# Substitutions in a nanobody designed against ClpS

The target was the ATP-dependent Clp protease adaptor ClpS from Bacteroidota.

Target sequence: MKEKSKVHESIDSGKNKIWSLTLYNDDIHTFDYVIKALIEVCGHDFVQAEQCAFITHYKGRCQVRTGEREDLKPMKERLVVKELKAIIE

Starting nanobody, numbered sequentially along the chain: QVQLQESGGGLVQAGGSLRLSCAASGTIFRLYFFGWYRQAPGKERELVAGISSHSFALYADSVKSRFTISRDNAKNTVYLQMNSLKPEDTAVYYCAATTRFSKGFEYWGQGTQVTVSS

Computed backbone of the complex, before any changes:
């Protein structure tokens, strides 16, 4: 029970599932700060980072990466250290 | 700090076109993200188009393909080209600007009236 995520990953028939890392907007940061964070953490080029930041501003959220959960987890953690709201889903 | 002045509104028949302009002053234009909002009588203000500092544009579904937002960094001006206008587009149109990631926009113009007659 405590290891549901590990058990889920080890026995999940959907282990090829593509996960999403989603950024949510906040009331703290400038666009410049967010764009730099997306480039640094998620490997965006400037154009991609700016578009994701603006979509997040406009619609409230934006998917910024997809992939395996294990690849997304360190990215999420780095965004959270930068005080950004990010969720793997 | 940022001052925004809209122009180009007026009365137009359905199916016609207008181009709104938003002149910005008081700061570094190229760093700003801009939006056009509209507000019809008795309705909430709605964001109809937005443009990033590098000209990436987003649109509300109700105006998609009919409206085009653009910017001219040399003239410190944002435009809204409105084609195939409908009576439902009748509203006061506002230019807005921000550098902040937060929901909404920091600076607002006074608005310009657009009236589309049938």
């Amino acid at each position: 029970m405590k290891e549901k995520s590990k058990v889920h990953e080890s026995i999940d028939s959907g282990k090829n599932k593509i996960w999403s890392l989603t950024l949510y907007n906040d009331d703290i940061h400038t666009f410049d700060y967010v764009i730099k964070a997306l480039i640094e953490v998620c490997g965006h080029d400037f154009v991609q980072a700016e578009q994701c930041a603006f979509i997040t501003h406009y619609k409230g959220r934006c998917q910024v990466r997809t992939g395996e959960r294990e690849d997304l987890k360190p990215m999420k953690e780095r965004l959270v250290v930068k005080e950004l709201k990010a969720i793997i889903e | 700090q940022v001052q925004l002045q809209e122009s180009g509104g007026g009365l137009v028949q359905a199916g016609g076109s207008l181009r709104l302009s938003c002149a910005a002053s008081g700061t570094i234009f190229r760093l700003y993200f801009f939006g056009w909002y509209r507000q019809a009588p008795g309705k909430e203000r709605e964001l109809v188009a937005g443009i990033s500092s590098h000209s990436f544009a987003l649109y509300a579904d109700s105006v998609k393909s009919r409206f085009t937002i653009s910017r001219d960094n040399a003239k410190n001006t944002v435009y809204l080209q409105m084609n195939s206008l409908k009576p439902e587009d009748t509203a006061v149109y506002y230019c807005a600007a921000t550098t902040r990631f937060s929901k909404g926009f920091e600076y607002w113009g006074q608005g310009t009236q657009v009236t589309v007659s049938s």

All structures and outcomes here were computed predictions, not measurements.

## Trial 1

Introduced together into the starting binder, F to Y at position 56, T to V at position 99 and R to D at position 100 greatly impaired predicted binding. The variant could not be placed reliably on the target. Previously, CDR2 residue F56 had rested against target Q51, F54 and I55, and CDR3 residue T99 had hydrogen-bonded to target F31, backbone to backbone. R100 only grazed the target, but an aspartate there might have been repelled by target D27.

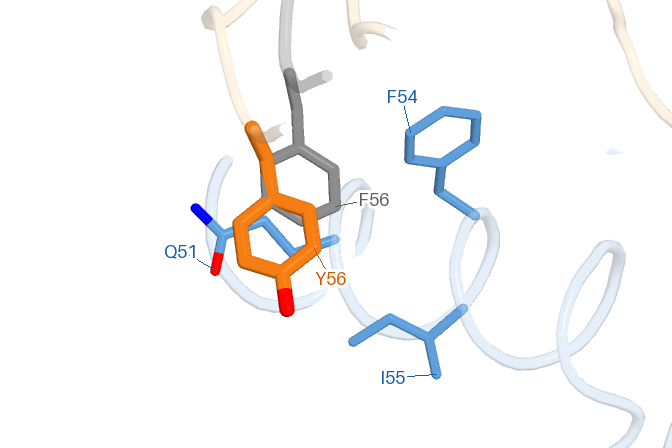
F to Y at binder position 56 (old side chain gray, new orange), with target Q51, F54 and I55 in blue. Only one of the repeated predictions is pictured each time, with dashes for its possible hydrogen bonds; the text follows the consensus of the predictions, so the two can differ.

## Trial 2

I to W at position 51, F to Y at position 56 and F to H at position 101 sharply weakened modelled binding. Again no dependable complex emerged. Binder F101 had filled a pocket that included target L23, F31, V34 and A53, which may have suited the more polar histidine poorly. Binder I51 had only brushed target F54, and a bulky tryptophan could have disturbed CDR2.

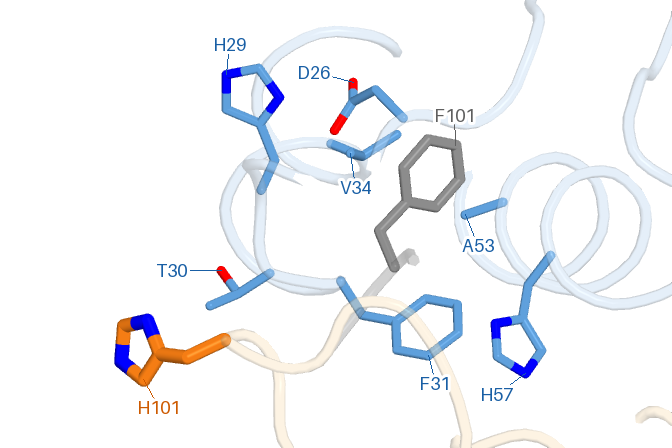
F to H at binder position 101, with target H29, F31, V34 and A53.

## Trial 3

The predicted interaction benefited from S to P at position 53 and F to Y at position 101, and this variant became the running best. The binder shifted on the target. Its P53 leaned on target E50 where the serine had made a hydrogen bond, while Y101 lay against target D32, outside the pocket.

Binder R100 now hydrogen-bonded to the backbone of target F31 and D32 and formed a salt bridge with D32. Binder H54 reached target V47 and binder Y59 bonded to target K59, though binder S52 lost E50. These new contacts may have outweighed the vacated pocket.

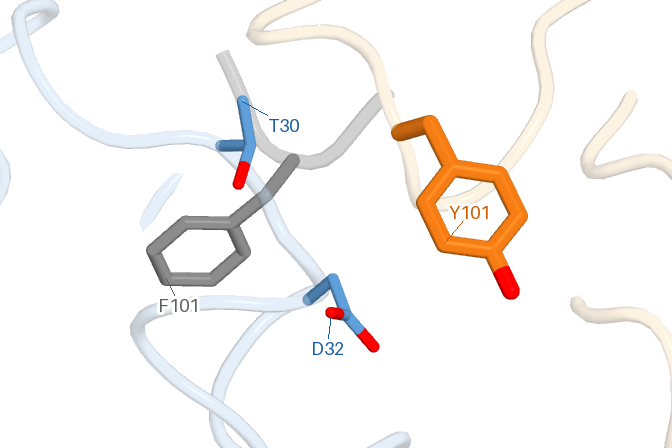
F to Y at binder position 101, with target T30 and D32.

## Trial 4

Engineered into the running best, R to N at position 100, K to N at position 103 and F to L at position 105 greatly loosened computed binding. No trustworthy pose was found. A short, neutral asparagine could not reproduce the salt bridge from R100 to target D32, a plausible cause. However, the other substitutions also replaced side chains that had touched the target, K103 at I28 and F105 at Y58.

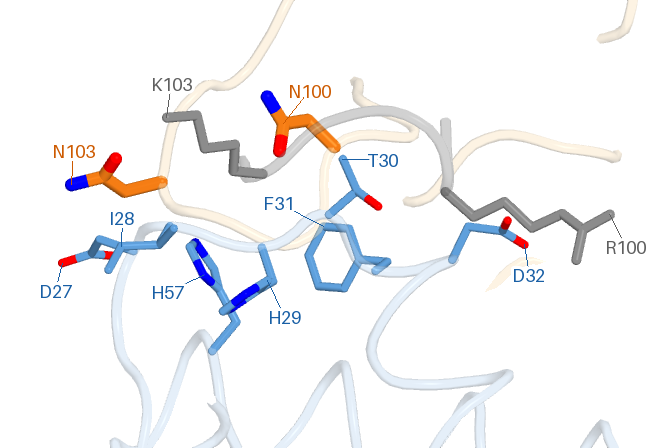
R to N at binder position 100 and K to N at 103, with target I28, F31, D32 and H57.

## Trial 5

With G to A at position 50, L to I at position 58 and K to S at position 103, predicted engagement of the target waned markedly. The binder's placement became uncertain. Its L58 had nestled among target F54, I55 and Y58, and its G50 had skirted F54. Branching closer to the backbone at 58, or an added methyl at 50, may have spoiled that fit, although the contact of K103 with target I28 was also at stake.

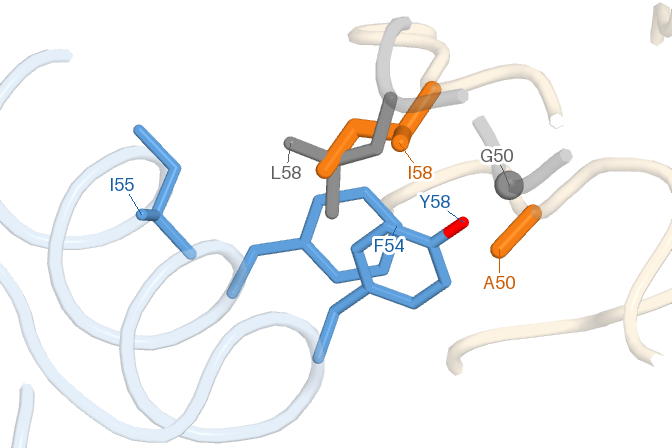
L to I at binder position 58 and G to A at 50, with target F54, I55 and Y58.

## Trial 6

With P to A at position 53, K to R at position 103 and F to Y at position 105, the expected affinity fell. Binder A53 kept little of the proline's contact with target E50, and Y105 found no lasting partner, whereas F105 had met target Y58. R103 added packing on target T30 but lost the lysine's backbone hydrogen bond to H57. Binder S52 regained its bond to E50, apparently too little to compensate.

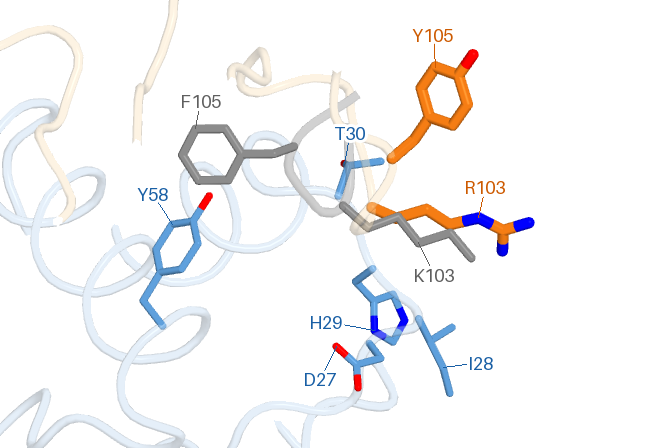
K to R at binder position 103 and F to Y at 105, with target I28, T30 and Y58.

## Trial 7

Introducing F to L at position 56 and L to F at position 58 severely impaired predicted binding. The variant had no convincing pose. Both original side chains had covered target F54 and I55, with F56 extending to Q51 and L58 to Y58. The swap kept the pair hydrophobic, so the loss suggested that shape mattered too.

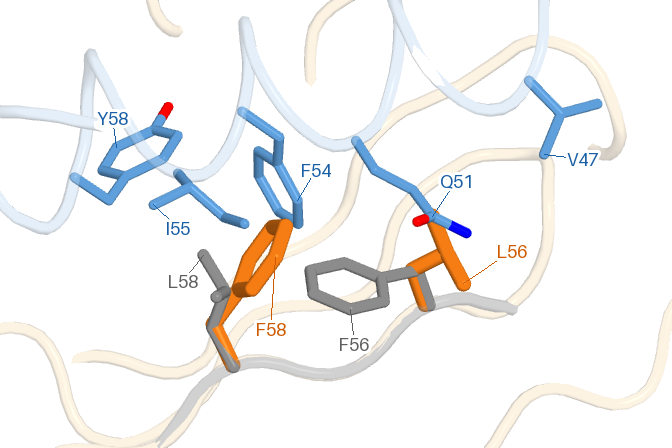
F to L at binder position 56 and L to F at 58, with target Q51, F54, I55 and Y58.

## Trial 8

I to K at position 51, L to N at position 58 and Y to F at position 59 greatly weakened modelled binding. The complex could not be predicted with confidence. Asparagine offered a polar amide to target F54, I55 and Y58, probably a poor match, and lysine put a charge at a largely inward-facing position. Binder Y59 had bonded to target K59 through a backbone contact, so the cost of removing its hydroxyl was unclear.

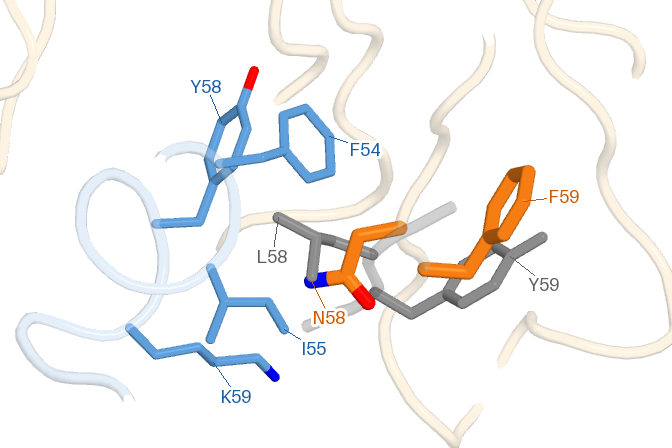
L to N at binder position 58 and Y to F at 59, with target F54, I55, Y58 and K59.

## Trial 9

The computed interaction suffered badly with S to E at position 102 and F to Y at position 105. The binder moved, and position 102 gave up its backbone pairing with target F31. E102 made a backbone hydrogen bond to target H57 but also sat against target D27, where like charges may have repelled. Y105 rested on H57 instead of target Y58, and binder P53, H54 and Y59 lost contacts.

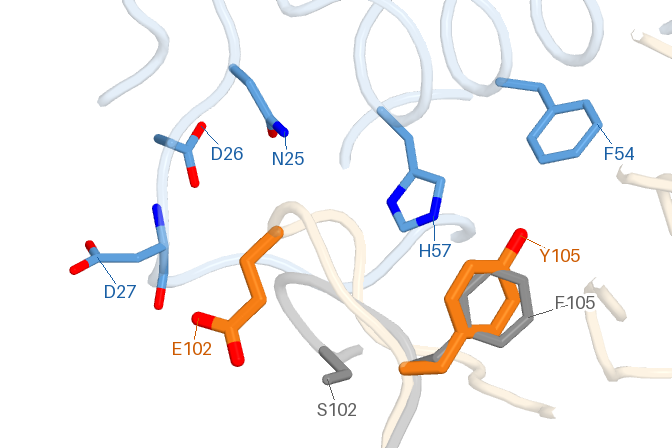
S to E at binder position 102 and F to Y at 105, with target D26, D27 and H57.

## Trial 10

Built into the running best, L to F at position 31 and R to S at position 100 loosened predicted binding considerably. Binder position 31, in CDR1, had no consistent target contact with either side chain. S100 merely grazed the target, without the arginine's salt bridge to D32 or its packing on I35 and F46, and the pose changed. As in trial 4, this suggested that the running best relied on R100.

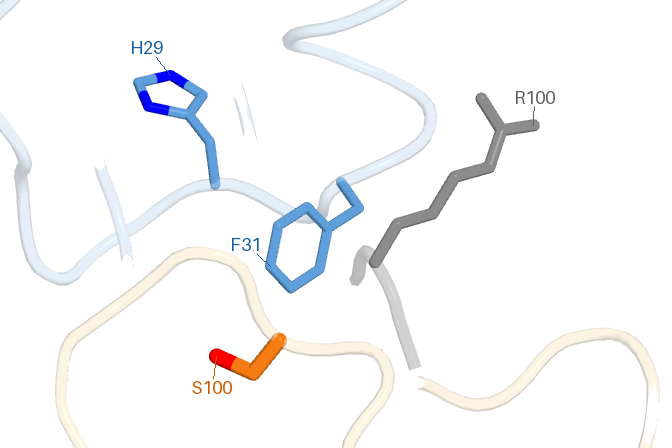
R to S at binder position 100, with target H29 and F31.

## Trial 11

Modelled engagement dropped steeply with L to F at position 58, S to G at position 102 and F to I at position 105. No reliable pose remained. Binder L58 and F105 had both touched target Y58, and glycine may have made the backbone that paired with target F31 too flexible. Every replacement of L58 had now accompanied a large predicted loss, though none was tested alone.

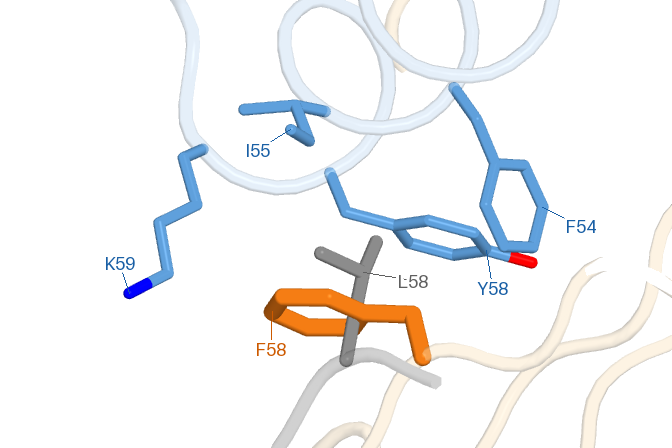
L to F at binder position 58, with target F54, I55 and Y58.

## Trial 12

With L to I at position 31, F to A at position 33 and Y to I at position 101, predicted affinity rose greatly, giving a new running best. The binder shifted again. Its I101 left target D32 for the pocket, packing against N25, D26, F31 and V34 and pairing backbones with H29. Binder A33 touched target F31 and F54, where F33 had met E50 and F54, while I31 stayed off the interface.

Binder S52 recovered its hydrogen bond to target E50, and S102 paired with the backbone of target D26. A nonpolar side chain in the pocket and less bulk at 33 may have let the binder seat better, but their contributions were not separated.

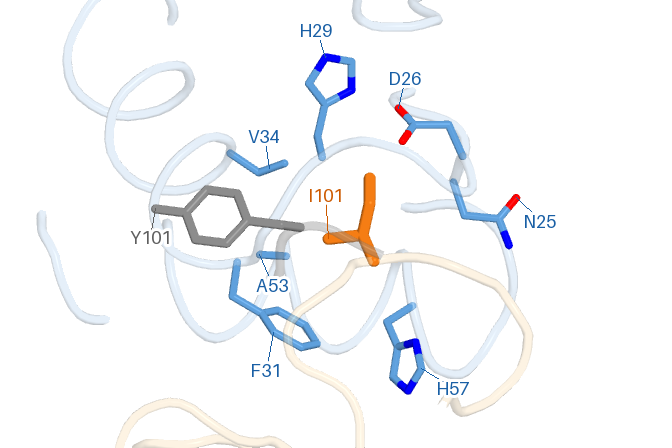
Y to I at binder position 101, with target N25, D26, H29, F31 and V34.

## Trial 13

S to V at position 52, P to R at position 53 and S to G at position 102 strongly impaired computed binding. Binder V52 lacked the hydroxyl that had bonded to target E50. G102 kept the bond to target H57 but lost D26 and D27, and neighboring I101 slipped off target D26 and F31. R53 traded packing on target F31 for a salt bridge with D32, and binder Y32 gained contacts, but these evidently did not cover the losses.

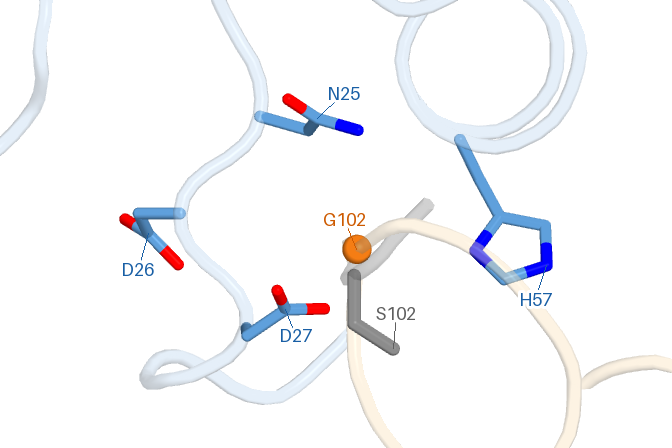
S to G at binder position 102, with target D26, D27 and H57.

## Trial 14

H to G at position 54 and F to Y at position 105 strengthened predicted binding, and both were carried into the running best. Binder G54 kept the backbone hydrogen bond to target E50 while shedding the histidine's packing on F46 and E50. Y105 stayed against target H57 and added a hydrogen bond to it, a plausible source of the gain. That bond had been absent in trials 6 and 9, so the tyrosine's value probably depended on its surroundings.

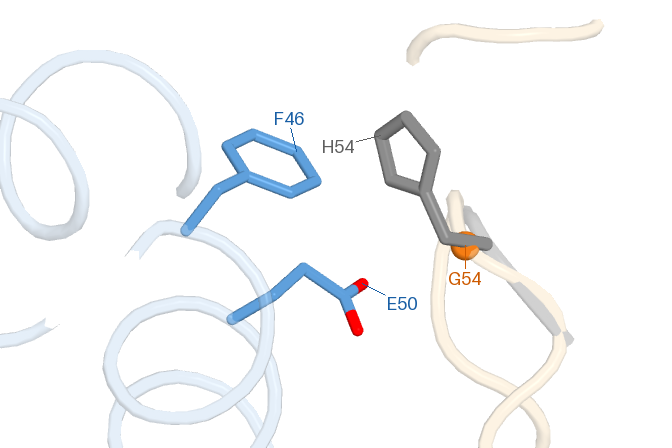
H to G at binder position 54, with target F46 and E50.

## Trial 15

The modelled interaction was essentially unaffected by F to Y at position 56 and K to S at position 103, and neither was kept. Binder Y56 covered target Q51, F54 and I55 as phenylalanine had. S103 gained a hydrogen bond to target N25, which the lysine had only brushed, without evident benefit. This hinted that other substitutions drove the losses in trials 1, 2 and 5, although the backgrounds differed.

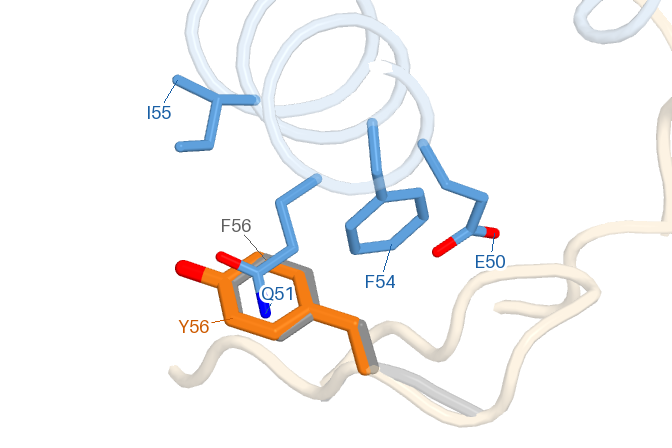
F to Y at binder position 56, with target Q51, F54 and I55.

## Trial 16

Added to the running best, S to G at position 52 and T to E at position 98 drastically loosened predicted binding. The variant could not be confidently positioned. Glycine removed the side chain that had bonded to target E50 and touched F54. Glutamate introduced a charge where T98 had lain close to target F31 and H57. Either could have been responsible.

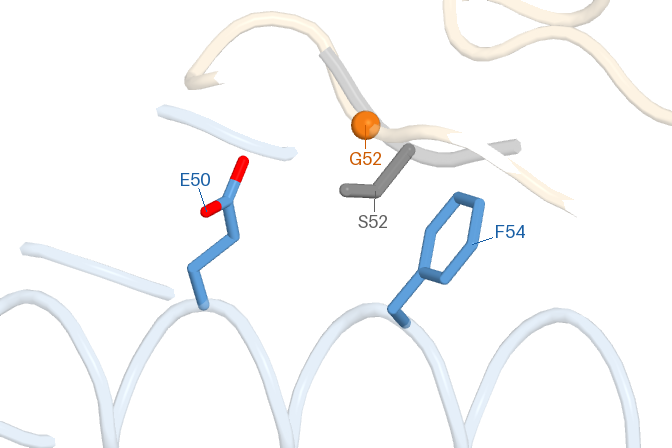
S to G at binder position 52, with target E50 and F54.

## The final design and what the target favored

The overall best came from trial 14, with a confidently modelled interface and far better predicted binding than the start. It carried the new binder residues I31, A33, P53, G54, I101 and Y105.

Final sequence: QVQLQESGGGLVQAGGSLRLSCAASGTIFRIYAFGWYRQAPGKERELVAGISPGSFALYADSVKSRFTISRDNAKNTVYLQMNSLKPEDTAVYYCAATTRISKGYEYWGQGTQVTVSS

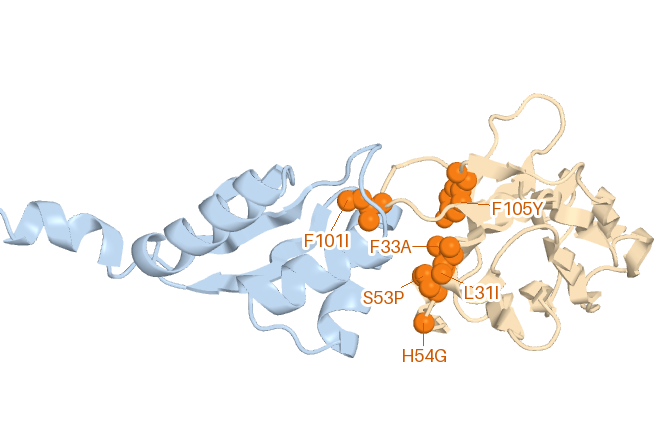
The final complex, with the target pale blue, the binder pale orange and side chains that differ from the start as orange spheres.

The predictions favored a nonpolar side chain at binder position 101, best seen with isoleucine, in the pocket by target F31 and V34. Around it, CDR3 made backbone hydrogen bonds to target D26, H29 and F31, with serine preferred at 102, arginine retained at 100 and a tyrosine at 105 bonding to target H57.

On the target's helical face of F54, I55 and Y58, they favored an aromatic ring at binder position 56 and leucine at 58, supported by framework L47. Alanine at 33 and proline at 53 suited target F31, while S52 and the backbone of G54 held target E50.

The predictions argued against acidic residues at binder positions 98, 100 and 102, replacing L58, removing the hydroxyl at 52, and bulk or charge at 51. Since every trial combined substitutions, these preferences remained inferences.